Interviewer: The target is a Fis family transcriptional regulator from Burkholderiaceae, possibly just one domain of it: MARPLKIRSGRPAMPKAMLLPLSTEHVRRLQLQHHLALAALSSSRGDVEQLACLTGVVHLSYFLRDPNVPDAPDDGLALLQHAEMALDACLARAAQGEAWTLQDDEHAAIARLLIEHDAQLARVRMHRYLDAWERVQRVTAAGARSPLPAAVQGAGQGTIST

The starting minibinder is: MKKKWKSKKDGREYIFADDNNSFAIYRKDDEIYIGIRNDDGSEIQSPPMKDIDEAISILNRFGIEPTPIEEE

This is the structural model for those sequences.
Amino acid sequence: MARPLKIRSGRPAMPKAMLLPLSTEHVRRLQLQHHLALAALSSSRGDVEQLACLTGVVHLSYFLRDPNVPDAPDDGLALLQHAEMALDACLARAAQGEAWTLQDDEHAAIARLLIEHDAQLARVRMHRYLDAWERVQRVTAAGARSPLPAAVQGAGQGTIST
Amino acid sequence: MKKKWKSKKDGREYIFADDNNSFAIYRKDDEIYIGIRNDDGSEIQSPPMKDIDEAISILNRFGIEPTPIEEE
């Protein structure tokens, strides 16, 4: 879809600052907070706040995907779904009284998410970031569990051949 | 320009800070934390760190080189 957008007419011009990337310092603070949350959940030093933080990163990363940029590898959605499943599993165990700890494969899924999200933050423009964040807030306010499409199930379940 | 951290304040012992005074490593209640300053001057406390070396290592990954705070 080369130029799918309607012409916006009669709206005030967006402030020029909103067309700029996030400042390097702002990006650094965000990236640091996300990686600190992962570190805490990898060593049982975290709680629900770190899980909520990383769940927000999954959802924000989802809304920061640009469906009009066809060059990205299609693995981007699967990476987000895998990260969300990892966080849901951690939450389920913690709800049963286990420690707030990611298993090794779950840690790896979140680490891959944060590599991709670090790159998203480094290139995103302020208006895209604020819009995506507002959409995350709206999902939470609506009581929705997740904006992501359902993951494809059964990949690990039943290929009996060979 | 953000203000320098004092080495002791509000039950916290600030041990390291970066040149811009945006990030610090401090001890509180025998735990190690990273302090992160927002643009409005508010400060975020990290989850507890394993030790000071972990805190330094994480900051270094983000291009932040904390140095010791001089006592006052």

Designer: All structures and effects on binding here are a model's predictions, plausible estimates rather than measurements.

Interviewer: What does M49L+I58F do to the binder?

Designer: It is predicted to boost binding and becomes the working design. In the binder's helix, Ile58 touched the target's Leu36, whereas Phe58 also reaches Leu32, His35 and Ala39. The loop residue Met49 lay against the target's Leu36, which Leu49 only grazes. The broad ring covering more hydrophobic surface probably explains the gain, though neither change is tested alone.

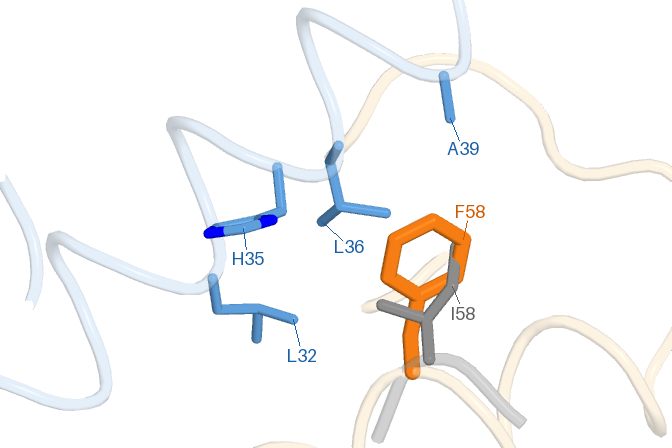
I58F beside the target's Leu32, His35, Leu36 and Ala39, with the old side chain gray, the new one orange and target residues blue. Throughout, dashed lines are the polar contacts of just the one model drawn; a bond that most other predictions lack is treated as absent in the text.

Interviewer: How about S22N+D39N+L59I?

Designer: Predicted binding is far weaker, and the model cannot place the binder reliably. In the working design, Ser22 hydrogen-bonds to the target's Glu25, Asp39 forms a salt bridge with its Arg29, and Leu59 rests on its Leu32. Disturbing polar and hydrophobic contacts together may be too much.

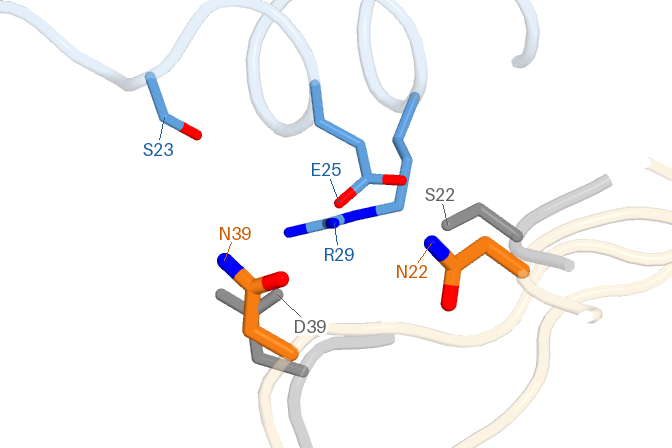
S22N and D39N laid onto the earlier design's pose, with the target's Ser23, Glu25 and Arg29.

Interviewer: And F62Y, in the binder's helix?

Designer: It scores about level with the working design, so Phe62 stays. Both rings lie against the target's Gln31, Leu32 and His35, with a backbone hydrogen bond to Arg28. Tyrosine adds a hydrogen bond to His35, but the binder's Leu59 loses contact with the target's Leu32, so the effects may cancel.

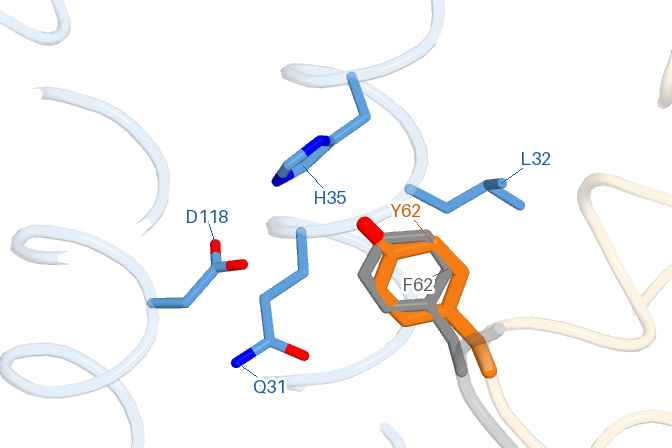
F62Y with the target's Gln31, Leu32, His35 and Asp118.

Interviewer: What comes of R37F+F58Y?

Designer: That variant is predicted to bind worse. The binder's strand residue Arg37 only brushed the target's Arg29, while Phe37 makes a backbone hydrogen bond to it. Tyr58 keeps the contacts of Phe58, and the binder's Ser22 and Ser46 gain some. None of this explains the loss. A hydroxyl may be costly in the hydrophobic patch around position 58, but either change could be responsible.

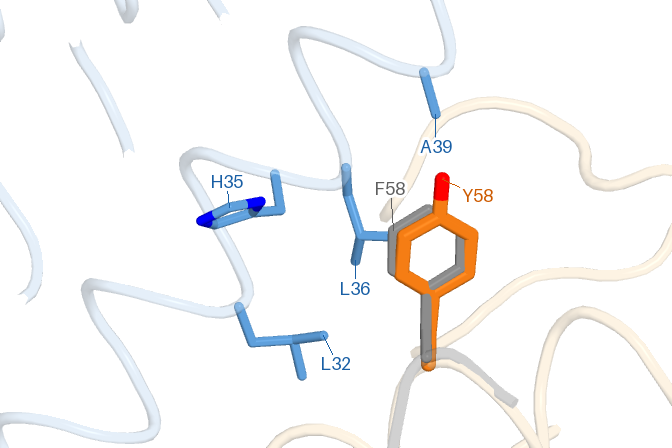
F58Y with the target's Leu32, His35, Leu36 and Ala39.

Interviewer: What happens with S22P+I34Y+L49Y?

Designer: It scores far below the working design, with no dependable binding arrangement. Proline lacks the hydroxyl that Ser22 offers the target's Glu25. The binder's Ile34, on a strand, sits against the target's Leu36 with Leu49 nearby, so tyrosines at both positions might crowd that spot.

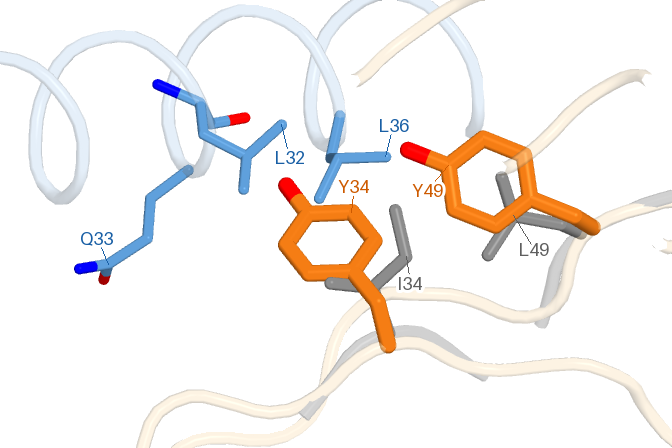
I34Y and L49Y laid onto the earlier design's pose, with the target's Leu32, Gln33 and Leu36.

Interviewer: And I34Y+G63Y+I64Q?

Designer: This is computed to be highly unfavorable, and the binder's placement is uncertain. Beforehand, its loop residues Gly63 and Ile64 just skim the target's Arg28, and glycine may suit the turn out of the helix. I34Y is shared with the previous variant, which suggests tyrosine fits poorly against the target's Leu36, without proving it.

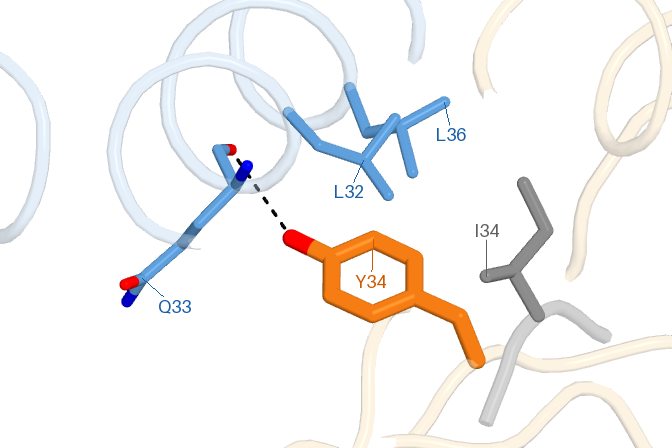
I34Y with the target's Leu32, Gln33 and Leu36.

Interviewer: Where does K2R+D39W land?

Designer: Below the working design. Like Lys2, the binder's Arg2 forms a salt bridge with the target's Glu25 while sitting near the similarly charged Arg29. Trp39, however, gives up the Asp39 salt bridge to the target's Arg29 and finds no lasting contact. That lost charge pairing is the likelier cause.

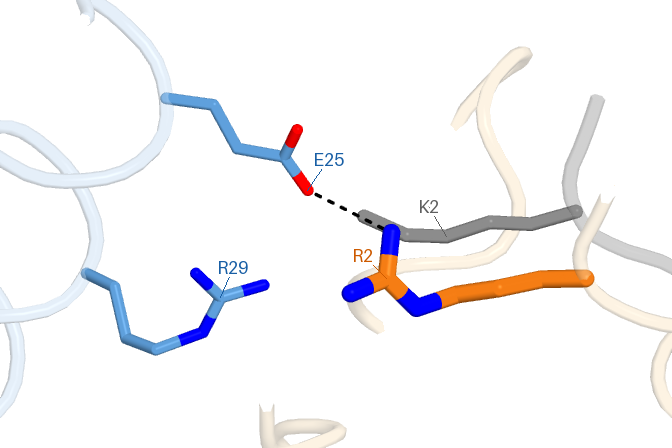
K2R with the target's Glu25 and Arg29.

Interviewer: What about F23W+I36N+F62A?

Designer: It is predicted to diminish binding sharply, leaving no trustworthy model of the complex. The binder's strand residues Phe23 and Ile36 cover the target's Arg29 and Leu32, and Phe62 also meets that leucine. Enlarging the first, making the second polar and trimming the third plausibly dismantles the hydrophobic cluster around it.

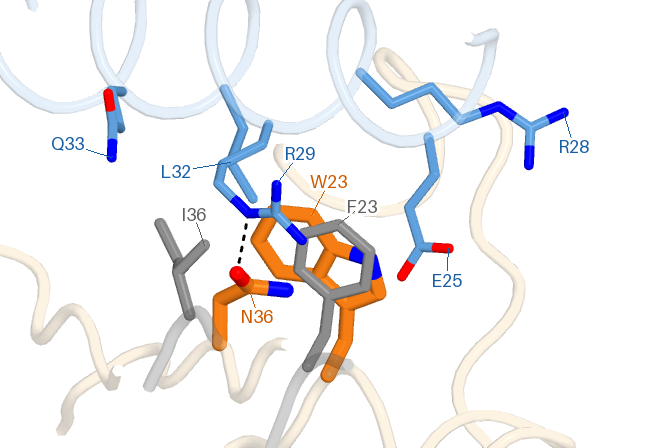
F23W and I36N with the target's Glu25, Arg28, Arg29, Leu32 and Gln33.

Interviewer: How does P66V fare?

Designer: Predicted binding is stronger, and it joins the working design. Neither proline nor valine at this loop position touches the target consistently. The binder's Asp18 is no longer close to the target's Glu25, which might ease repulsion between the acids, but direct contacts don't explain the gain.

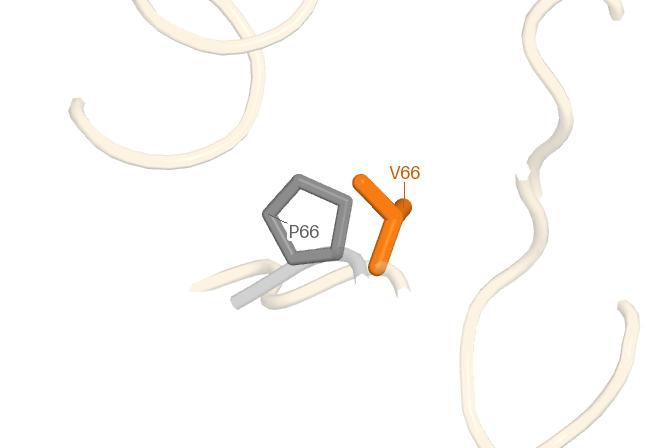
P66V, with no target residue close enough to draw.

Interviewer: What is the result of F23W+L49I+F58Y?

Designer: The variant is predicted to bind much worse, and its position on the target is unresolved. In the working design, Phe23 meets the target's Arg29 and Leu32, while Leu49 and Phe58 both lie against its Leu36. Even these conservative swaps may spoil a close fit. F23W and F58Y each appeared in an earlier variant that scored lower, but neither is isolated.

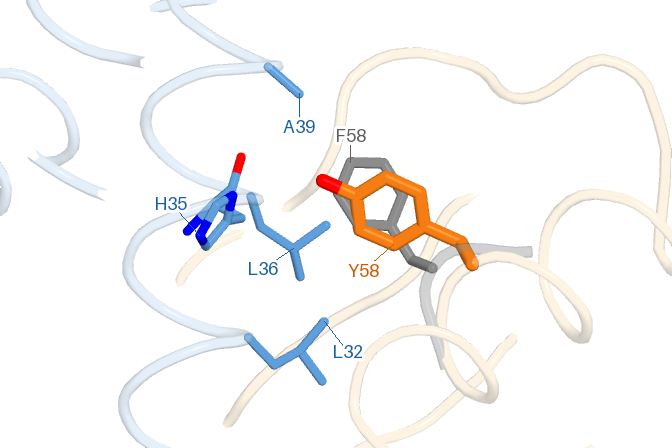
F58Y with the target's Leu32, His35, Leu36 and Ala39.

Interviewer: And P47L+L49E+L59R?

Designer: It scores far below the working design, with no reliable docking. The binder's Pro47 touches the target's Leu36, Ala40 and Gln50, while Leu49 and Leu59 face its Leu36 and Leu32, respectively. Burying charges against those leucines would be costly, a likely reason, though P47L may contribute.

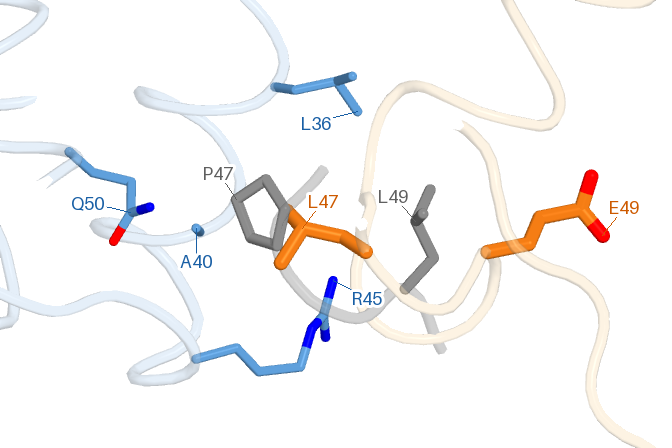
P47L and L49E laid onto the earlier design's pose, with the target's Leu36, Ala40, Arg45 and Gln50.

Interviewer: What does D39N do on its own?

Designer: It is predicted to diminish binding. The binder's loop residue Asp39 forms a salt bridge with the target's Arg29, which Asn39 hardly reaches. Asparagine has nearly the same shape but is neutral, so the charge appears to matter, consistent with the Trp39 variant.

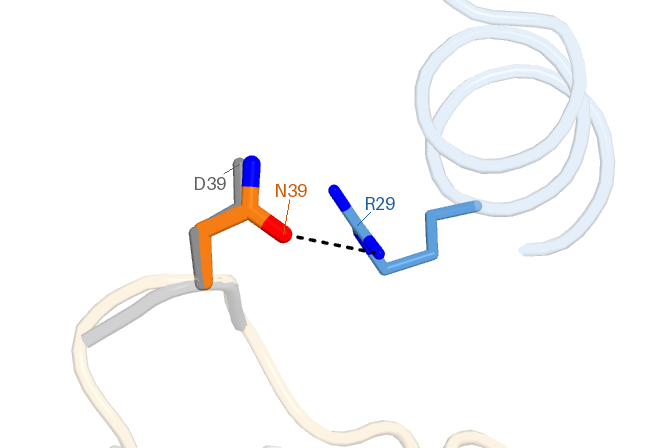
D39N with the target's Arg29.

Interviewer: How about Q45P?

Designer: Predicted binding is essentially unchanged, and Gln45 stays. Neither residue at this binder strand position keeps in contact with the target. Proline often disrupts strands, but seems tolerated here.

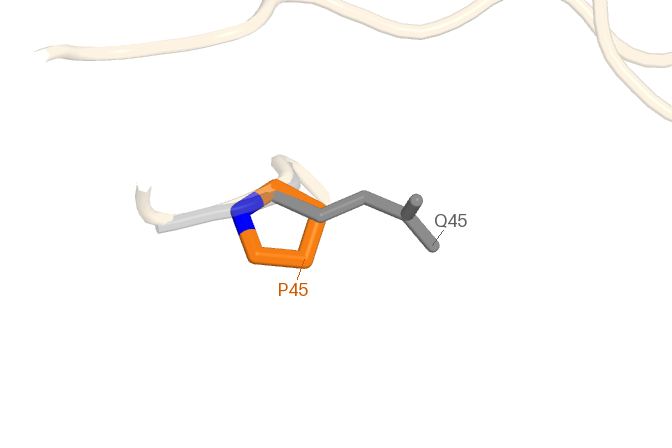
Q45P, with no target residue close enough to draw.

Interviewer: And L59I alone?

Designer: That is computed to be unfavorable. The binder's Leu59 rests on the target's Leu32, whereas Ile59 makes only glancing contact. Isoleucine is the same size but branches nearer the backbone, which probably reaches less well and suits a helix less. This loss and that of D39N may both contribute to the large drop for S22N+D39N+L59I.

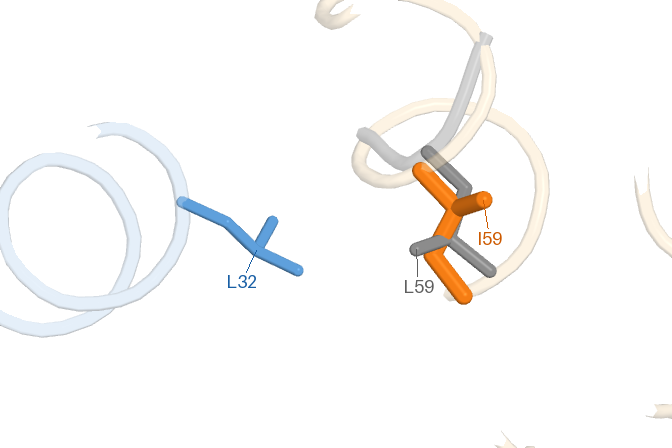
L59I with the target's Leu32.

Interviewer: What comes of S7K+P47A+E72Q?

Designer: It is predicted to bind better, and all three changes enter the working design. In a binder loop, Ala47 keeps the contact Pro47 had with the target's Gln50 but loses Leu36 and Ala40. Binder positions 7 and 72 have no persistent target contact before or after. The contacts don't account for the gain; a more relaxed loop or a more positive overall charge might.

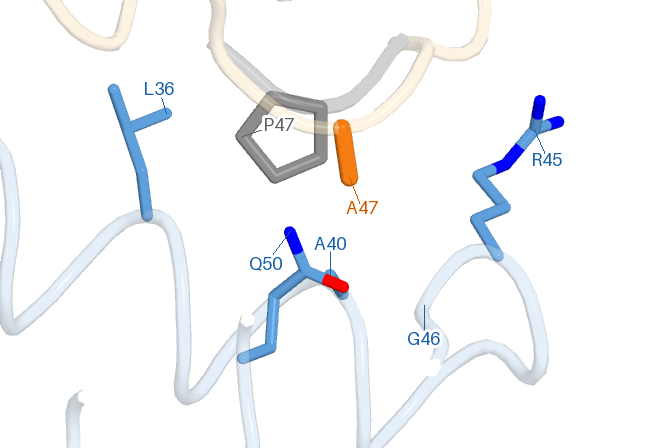
P47A with the target's Leu36, Ala40, Arg45, Gly46 and Gln50.

Interviewer: What about F16L+D19E+G35L?

Designer: It scores about the same as the working design and is not kept. Binder positions 16 and 35 are on strands and 19 is in a loop. None engages the target steadily in either form, which may be why they make little difference.

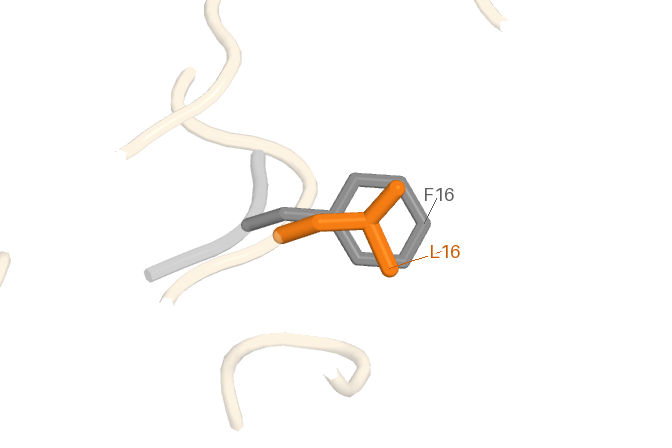
F16L, with no target residue close enough to draw.

Interviewer: Which design comes out best overall?

Designer: The one carrying S7K+P47A+M49L+I58F+P66V+E72Q. Its predicted binding is far stronger than the starting design's, and its interface is modelled with confidence. Its sequence is: MKKKWKKKKDGREYIFADDNNSFAIYRKDDEIYIGIRNDDGSEIQSAPLKDIDEAISFLNRFGIEVTPIEEQ

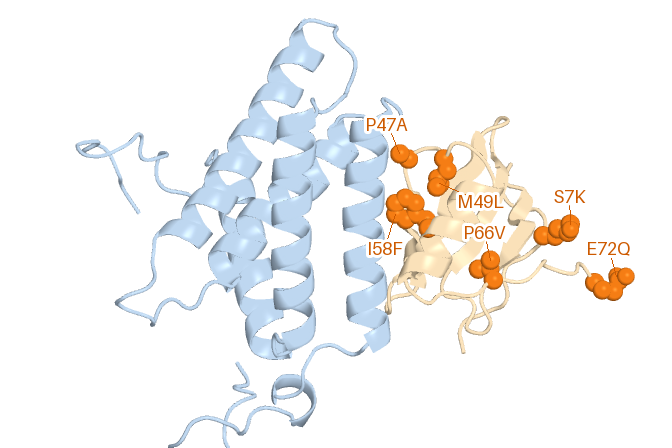
The whole final complex, with the target pale blue, the binder pale orange and side chains that differ from the start as orange spheres.

Interviewer: So what does this target want from a binder?

Designer: The predictions favor a close hydrophobic fit over the target's helical face around Leu32 and Leu36. The binder's Phe23, Ile36 and Leu59 meet Leu32, while Ile34 and Phe58 cover Leu36. Phenylalanine at binder position 58 also reaches the target's His35 and Ala39. Position 59 prefers leucine to isoleucine, and position 62 accepts phenylalanine or tyrosine against the target's Gln31, Leu32 and His35.

Around the edge, the predictions favor a negative charge at binder position 39 to pair with the target's Arg29. The best design also keeps hydrogen bonds from its Ser22 to the target's Glu25 and from its Arg61 to the target's His35. Away from the interface, valine at binder position 66 is favored over proline.

Avoid neutralizing Asp39 or swapping Leu59 for isoleucine. Be wary, too, of charged or polar side chains in the hydrophobic cluster, tryptophan at binder position 23 and tyrosine at 34 or 58, though those warnings rest on variants with several changes at once.